Q: The target is the translational regulator CsrA from Marinomonas, and the binder is a nanobody.

Target sequence: MLILTRRIGETIMIGDEIEVTVSGIKSNLIRIRTATPTLLTQTRKVGQAINIGDNISVEILSVKGMQVRLGITAPRDIAVHREEIYLKIKAEQSGAIASLAH

Starting nanobody: QVKLEESGGGLVQAGRSLRLSCAASEHISSLNIMGWFRQAPGKERESVAVIIIRYDIISYADSVKGRFTISRDNAKKTLYLQMNSLKPEDTAVYYCAAFSKRSGKEFSWGQGTQVTVSS

Computed backbone of the complex, before any changes:
């Protein structure tokens, strides 16, 4: 399980095709938008999860202010990244950024 | 695919400045990555300055850090490269590039603008 923190409006990439966005936070109610490529919006509480297909889950671990701690479980052959890191990798692969060693 | 058109290149003396412009066919806020790249004769294309739009993350090549500044004007759909303290080593064709996850998932490139810096 990979643990990532996201603020409202921020996205996690699961592979190249699955996008998970924290779209709203109200107390313990977290709105999550998924694109797989089907667009779904779901509400979850802390301790609840979203299942994507048979092998991927996104669990709400905790909420603090505008930040959500997420636990992502995915097959080992599927990369999981914060969107900004995914974009840096894409830029590096195309020669757009010489290094991601920052 | 976004269409990109560079302008502002030319011949300048070392130590002088130029500003490059890149006009985009789409709003910059709809793109994920924009940047400036250059290719000198006989060399591989290299990144100069790149911005990850949504997160406002900017990276510069070490050779231009402190001299070049990337910026944008969202209303004009235009990306800029301010190039100060130009050196002969900065001589290259400069390209604008953009990437969008929603549109093709590949970089789109302009045709380039020549920058020549004489001593």
């Amino acid at each position: 399980m990979l643990i990532l923190t996201r603020r409202i409006g921020e996205t996690i990439m699961i592979g190249d095709e699955i996008e998970v966005t924290v779209s709203g936070i109200k107390s313990n109610l977290i709105r999550i938008r998924t694109a797989t490529p089907t667009l779904l919006t779901q509400t979850r509480k802390v301790g609840q999860a979203i299942n994507i297909g048979d092998n991927i889950s996104v669990e709400i671990l905790s909420v603090k202010g505008m930040q959500v701690r997420l636990g992502i479980t995915a097959p080992r052959d599927i990369a999981v990244h914060r969107e900004e890191i995914y974009l840096k990798i894409k830029a590096e692969q195309s020669g757009a950024i010489a290094s991601l060693a920052h | 695919q976004v269409k990109l058109e560079e302008s502002g290149g030319g011949l300048v003396q070392a130590g002088r400045s130029l500003r490059l412009s890149c006009a985009a066919s789409e709003h910059i806020s709809s793109l994920n990555i924009m940047g400036w790249f250059r290719q000198a004769p006989g060399k591989e294309r290299e990144s100069v300055a790149v911005i990850i739009i949504r997160y406002d993350i900017i990276s510069y090549a070490d050779s231009v850090k402190g001299r070049f500044t990337i910026s944008r004007d969202n209303a004009k759909k235009t990306l800029y490269l301010q190039m100060n303290s130009l050196k002969p080593e900065d001589t290259a064709v400069y390209y604008c590039a953009a990437f969008s996850k929603r549109s093709g998932k590949e970089f789109s490139w302009g045709q380039g603008t020549q920058v020549t810096v004489s001593s």

How does this design sit?

A: Every structure and effect here is computed, with no laboratory measurement behind it. Numbering is sequential along each chain, not by an antibody scheme.

The nanobody lies along a target helix, with its Ile33, Ile52, Phe99 and Phe107 spread over the target's Leu87, Lys88, Lys90 and Ala91. Its CDR2 reaches the target's Glu10, Glu83 and Glu84, while CDR3 lysines pair with the target's Glu17, Glu19 and Glu83.

Q: Give a verdict on changing the nanobody's phenylalanine 99 to tyrosine and arginine 102 to lysine: tighter, looser, or the same binding?

A: Tighter, by prediction, so this candidate becomes the parent sequence. In CDR3, Tyr99 keeps the ring against the target's Leu87 and Lys90, while Lys102 gives up a glancing contact with target Glu19. Framework Arg45 gains a hydrogen bond to the backbone of target Ser94. Neither change can be credited alone.

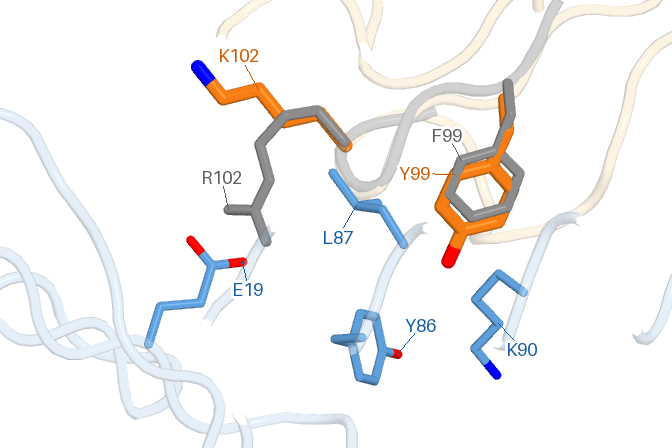
Phenylalanine 99 to tyrosine and arginine 102 to lysine near target Glu19, Leu87 and Lys90, with old side chains gray, new ones orange and target residues blue. Dashes in these pictures mark polar contacts in a single prediction; only those that persist from model to model count as bonds in the text.

Q: Gain, loss or no change from isoleucine 33 to arginine with tyrosine 99 to glycine?

A: A large predicted loss, with no reliable pose. In the parent, CDR1's Ile33 and CDR3's Tyr99 both cover target Leu87. Putting a charge on that nonpolar surface while removing a ring probably undermines the packing.

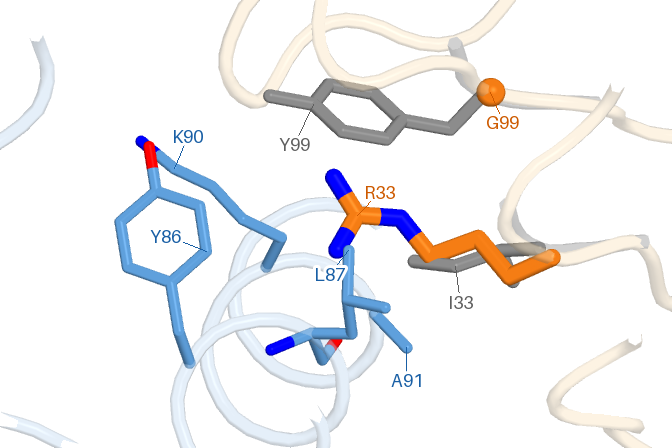
Isoleucine 33 to arginine and tyrosine 99 to glycine, overlaid on the parent's pose near target Leu87, Lys90 and Ala91.

Q: Does tyrosine 55 to methionine with tyrosine 99 to lysine reduce affinity?

A: Yes, predicted affinity falls sharply, and the binder's placement becomes uncertain. The parent's Tyr55, in CDR2, rests against target Glu10, Glu83 and Glu84, hydrogen bonding to Glu83 and the Thr11 backbone. Methionine has no hydroxyl for such bonds, and Lys99 could be repelled by target Lys90.

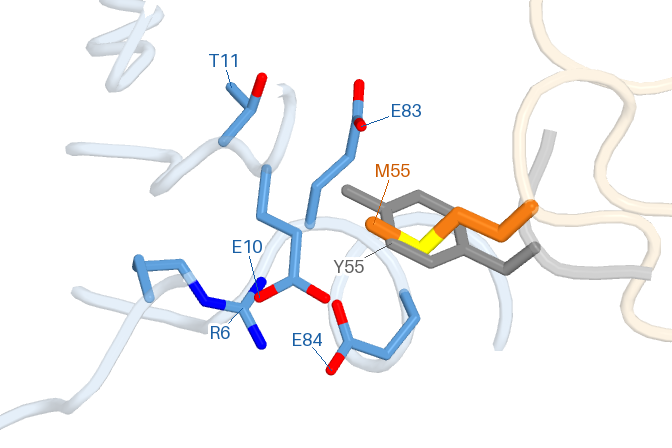
Tyrosine 55 to methionine near target Glu10, Thr11, Glu83 and Glu84.

Q: Consider isoleucine 52 to threonine with lysine 101 to glutamate. Does that raise, lower, or preserve binding?

A: It lowers predicted binding greatly. CDR3's Lys101 forms salt bridges with target Glu19 and Glu83, whereas Glu101 faces them with a like charge, a likely penalty. In CDR2, the smaller Thr52 keeps target Leu87 but loses Lys88.

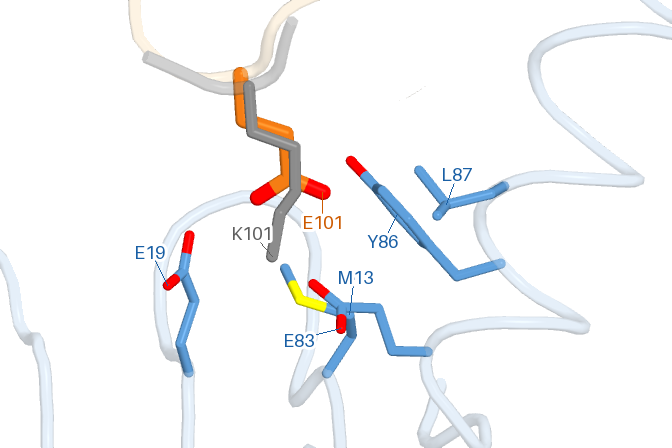
Lysine 101 to glutamate near target Met13, Glu19 and Glu83.

Q: Which direction does affinity move with tyrosine 55 to phenylalanine and phenylalanine 107 to tryptophan?

A: Steeply downward, in the prediction. Phe55 still meets target Glu83 and Glu84, but lacks the hydroxyl, makes no hydrogen bonds and leaves Glu10. In CDR3, the bulkier Trp107 retains target Ala91 and Ser94 but loses Lys90. Either change could be responsible.

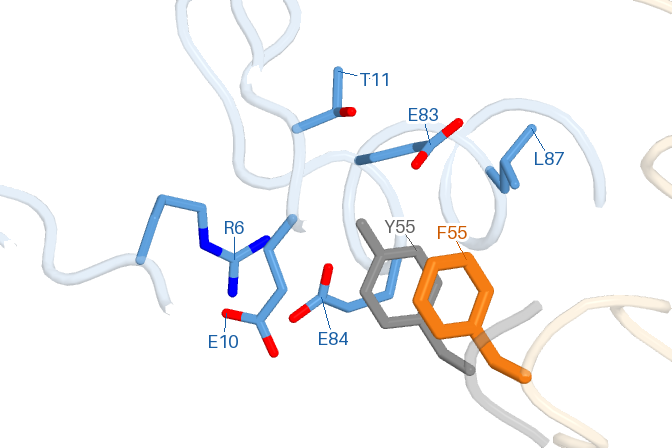
Tyrosine 55 to phenylalanine near target Glu10, Thr11, Glu83 and Glu84.

Q: What is the verdict on tyrosine 55 to alanine with tyrosine 99 to phenylalanine?

A: Far looser, as modelled, with no dependable pose. Phe99 sits against target Leu87 and Lys90 in the starting design, so suspicion falls on Ala55, which offers the target's glutamates neither ring nor hydroxyl.

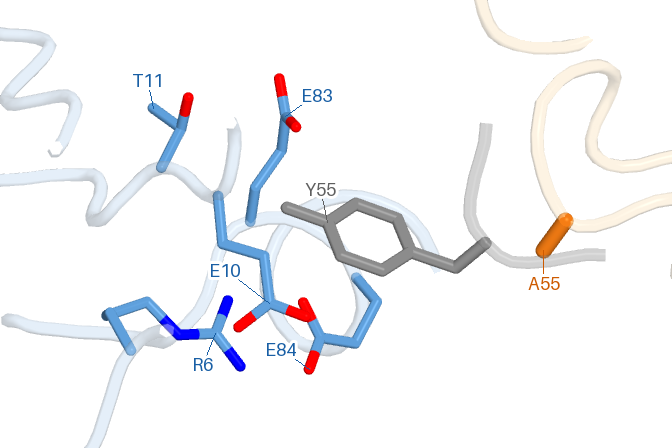
Tyrosine 55 to alanine near target Glu10, Glu83 and Glu84.

Q: Is there a gain, a loss or no change from asparagine 32 to aspartate with serine 103 to leucine?

A: A predicted gain, and both changes enter the parent sequence. The contacts do not explain it. CDR1's Asp32 stays against target Leu87 but brings a like charge near Glu83, and CDR3's position 103 has no lasting contact either way. The binder's Arg54 also loses its hydrogen bond to the target's Gly9 backbone.

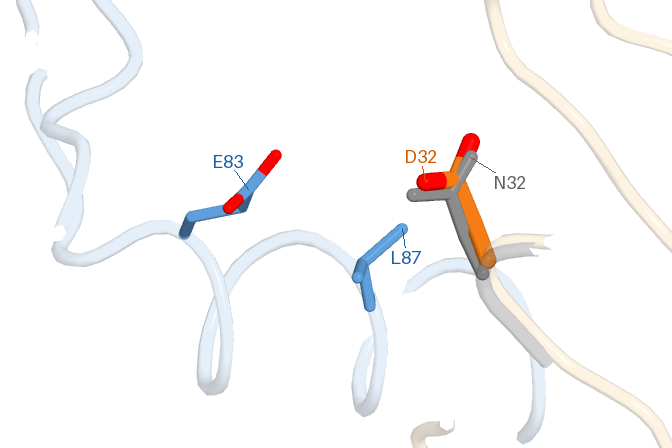
Asparagine 32 to aspartate near target Glu83 and Leu87.

Q: Does tyrosine 55 to arginine with serine 59 to tyrosine weaken binding?

A: Yes, it is expected to. Arg55 forms salt bridges with target Glu10 and Glu84, but loses tyrosine's hydrogen bonds and approaches the positive target Arg6. In CDR2, Tyr59 extends serine's contact with target Leu100 to Lys88, Ala101 and His102. These additions apparently fail to compensate.

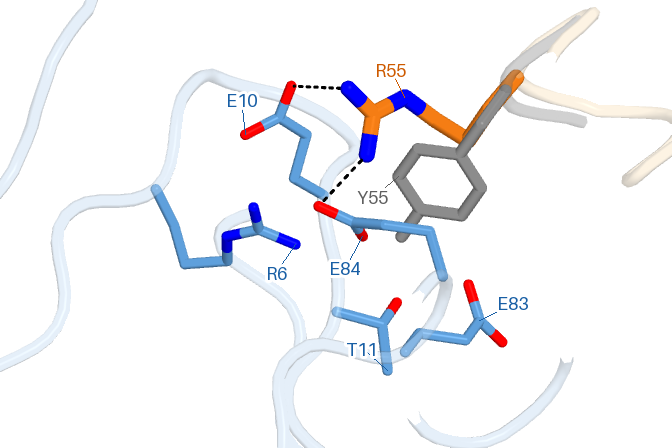
Tyrosine 55 to arginine near target Arg6, Glu10 and Glu84.

Q: Take tyrosine 55 to isoleucine with phenylalanine 107 to tyrosine. Is binding raised, lowered, or preserved?

A: Lowered greatly, by prediction, and no trustworthy pose emerges. Isoleucine cannot replace Tyr55's hydrogen bonds, while Tyr107 adds a polar group where phenylalanine lies against target Lys90, Ala91 and Ser94. Their effects cannot be separated.

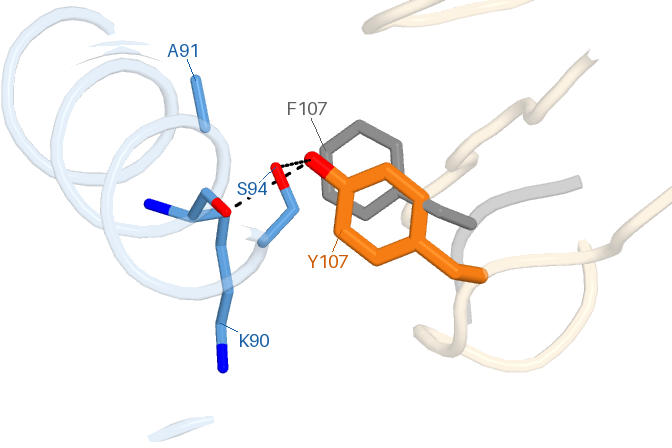
Phenylalanine 107 to tyrosine near target Lys90, Ala91 and Ser94.

Q: Which way does affinity go with tyrosine 55 to arginine and phenylalanine 107 to lysine?

A: Far downward, as computed, with the placement uncertain. Arg55 keeps a pose when paired with Tyr59, so this steeper fall may reflect Lys107, which replaces a packing ring with a positive charge near target Lys90.

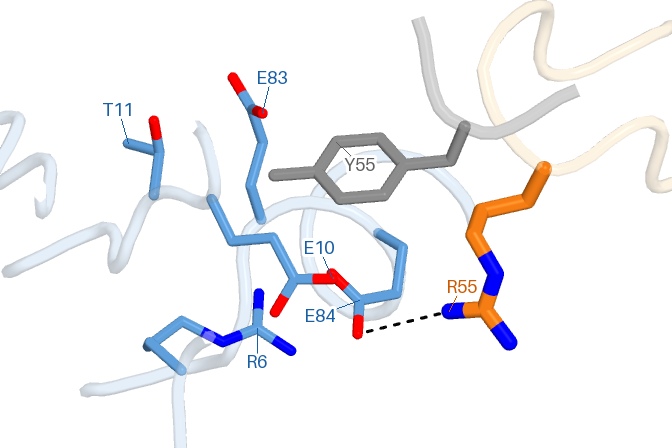
Tyrosine 55 to arginine beside target Arg6, Glu10, Glu83 and Glu84.

Q: On the present parent, is tyrosine 55 to phenylalanine with phenylalanine 107 to tryptophan tighter, looser, or the same?

A: Much looser again, in the prediction. Phe55 touches target Glu83, Glu84 and Leu87 without hydrogen bonding, and Trp107 retains only Ser94. As with this pair before, the binder's Arg45 loses its bond to the backbone of target Ser94.

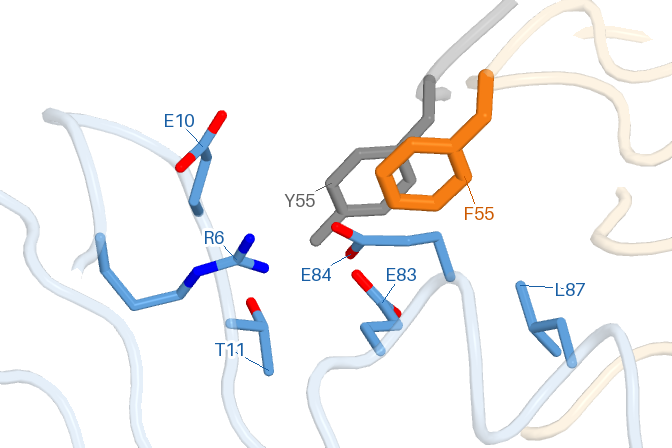
Tyrosine 55 to phenylalanine near target Glu83, Glu84 and Leu87.

Q: Gain, loss or no change from arginine 54 to lysine with serine 59 to methionine?

A: A predicted gain, making this candidate the parent sequence. In CDR2, Lys54 keeps arginine's salt bridge with target Glu83 and adds hydrogen bonds to Thr11 and the Gly9 backbone. The longer Met59 reaches target Lys88 as well as Leu100. Both changes plausibly help.

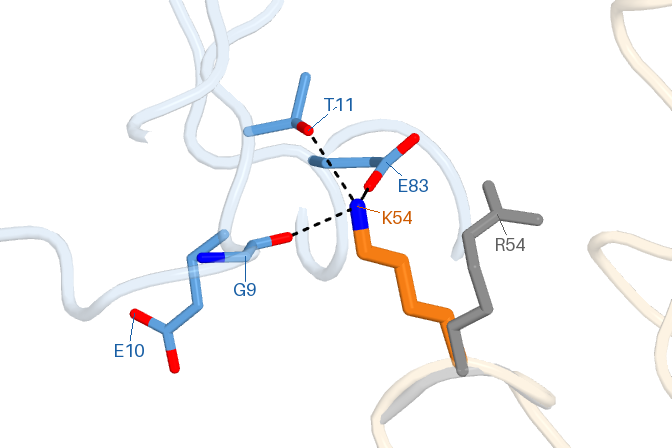
Arginine 54 to lysine near target Gly9, Thr11 and Glu83.

Q: Does tyrosine 55 to tryptophan with phenylalanine 107 to serine reduce affinity?

A: Yes, the predicted drop is large, and the binder shifts position. Trp55 touches target Glu10 and Glu84 without tyrosine's hydrogen bonds. Little Ser107 only grazes target Ser94, giving up the ring's packing on Lys90 and Ala91.

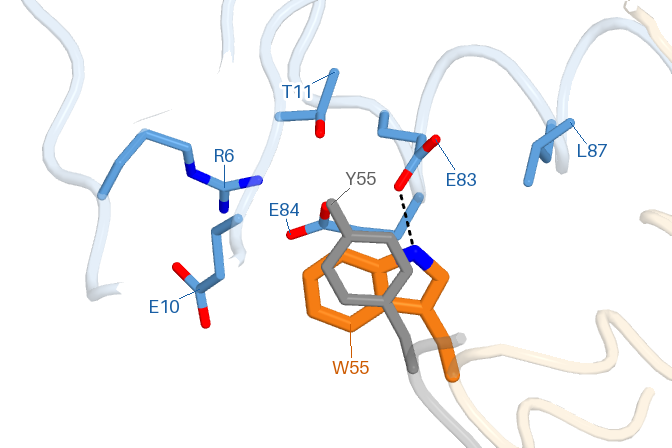
Tyrosine 55 to tryptophan near target Glu10, Glu83 and Glu84.

Q: Consider isoleucine 58 to leucine with methionine 59 to isoleucine. Does that raise, lower, or preserve binding?

A: It roughly preserves predicted binding, and the parent stays. In CDR2, Leu58 loses a faint contact with target His102, and Ile59 keeps target Lys88 but not Leu100. That edge of the interface appears tolerant.

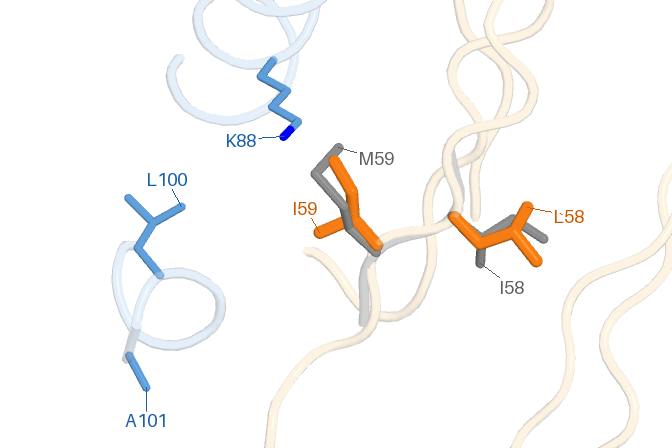
Isoleucine 58 to leucine and methionine 59 to isoleucine near target Lys88, Leu100 and Ala101.

Q: Where does affinity move with tyrosine 55 to phenylalanine and isoleucine 57 to serine?

A: Sharply downward, as modelled. Phe55 again makes no hydrogen bonds, and CDR2's Ser57 loses isoleucine's contact with target Glu84. Phe55 now accompanies a large loss even without Trp107, which points toward the hydroxyl without isolating it.

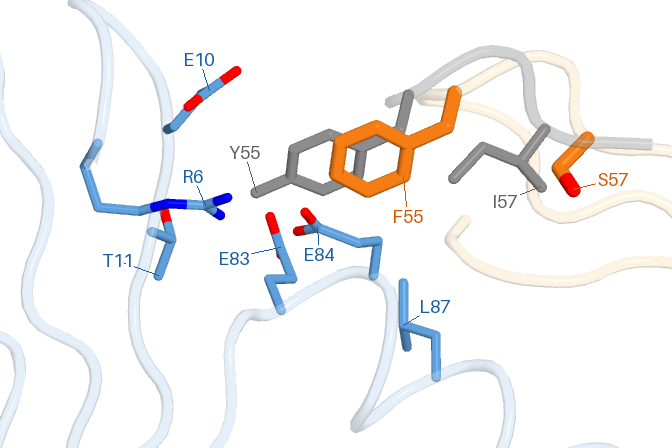
Tyrosine 55 to phenylalanine with isoleucine 57 to serine, near target Thr11, Glu83 and Glu84.

Q: Give a verdict on isoleucine 33 to leucine with tyrosine 55 to lysine.

A: Looser, by prediction. Leu33 holds target Leu87 but loses Ala91. Like arginine, Lys55 forms salt bridges with target Glu10 and Glu84, sits near Arg6 and lacks tyrosine's hydrogen bonds. Charge pairing seems only a partial substitute.

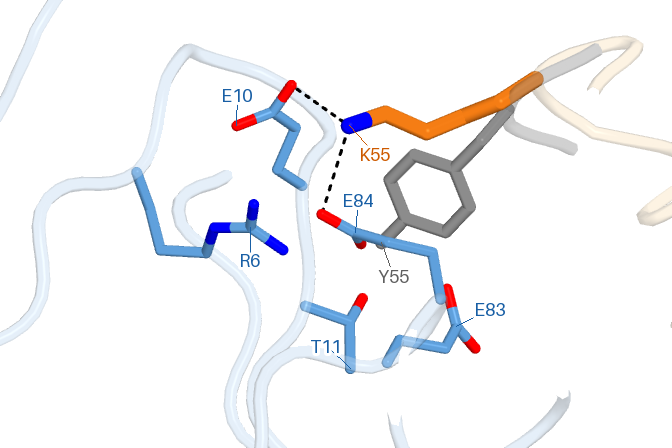
Tyrosine 55 to lysine near target Arg6, Glu10 and Glu84.

Q: Gain, loss or no change from isoleucine 33 to serine with tyrosine 55 to proline?

A: A large predicted loss. Ser33 leaves target Leu87 and Ala91, and Pro55 just brushes Glu84. Neighboring Lys54 loses its bonds to target Gly9, Thr11 and Glu83, perhaps because proline reshapes the loop.

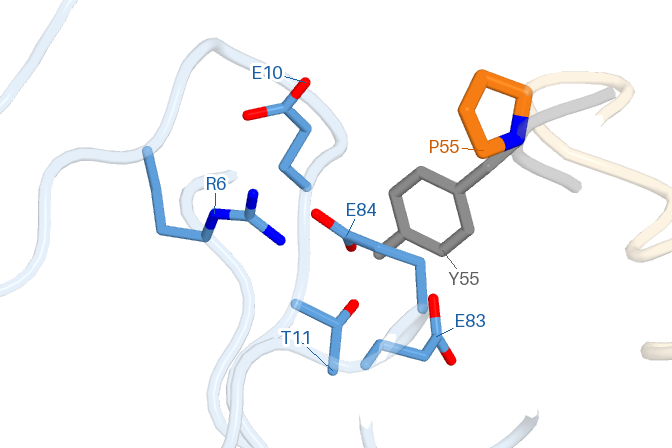
Tyrosine 55 to proline near target Glu10, Glu83 and Glu84.

Q: Which design comes out best overall?

A: The one carrying Asp32, Lys54, Met59, Tyr99, Lys102 and Leu103. It is predicted to bind far better than the start, with a confidently modelled interface.

Final sequence: QVKLEESGGGLVQAGRSLRLSCAASEHISSLDIMGWFRQAPGKERESVAVIIIKYDIIMYADSVKGRFTISRDNAKKTLYLQMNSLKPEDTAVYYCAAYSKKLGKEFSWGQGTQVTVSS

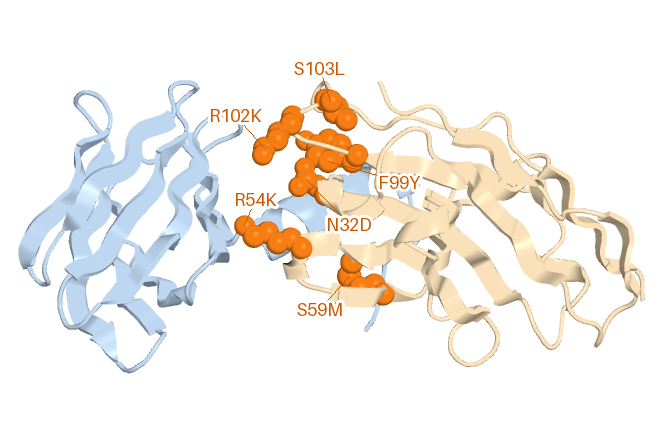
The whole final complex, with the target pale blue, the binder pale orange and side chains that differ from the start as orange spheres.

Q: What does this target want from a binder?

A: The predictions favor tyrosine at binder position 55, with its ring against the target's glutamates and hydrogen bonds to Glu83 and the Thr11 backbone. Every replacement fares worse, though always alongside another change. They also favor binder lysines at 54 and 101, facing the acidic surface around target Glu83 and Glu19.

Along the target helix, they favor nonpolar packing from the binder's Ile33, Ile52 and Ile57, an aromatic ring at 99 and phenylalanine at 107. Binder positions 58 and 59 look more forgiving. The changes to avoid, on these predictions, are replacing Tyr55, putting a negative charge at 101, and placing small or charged side chains over the target's Leu87, Lys90 and Ala91.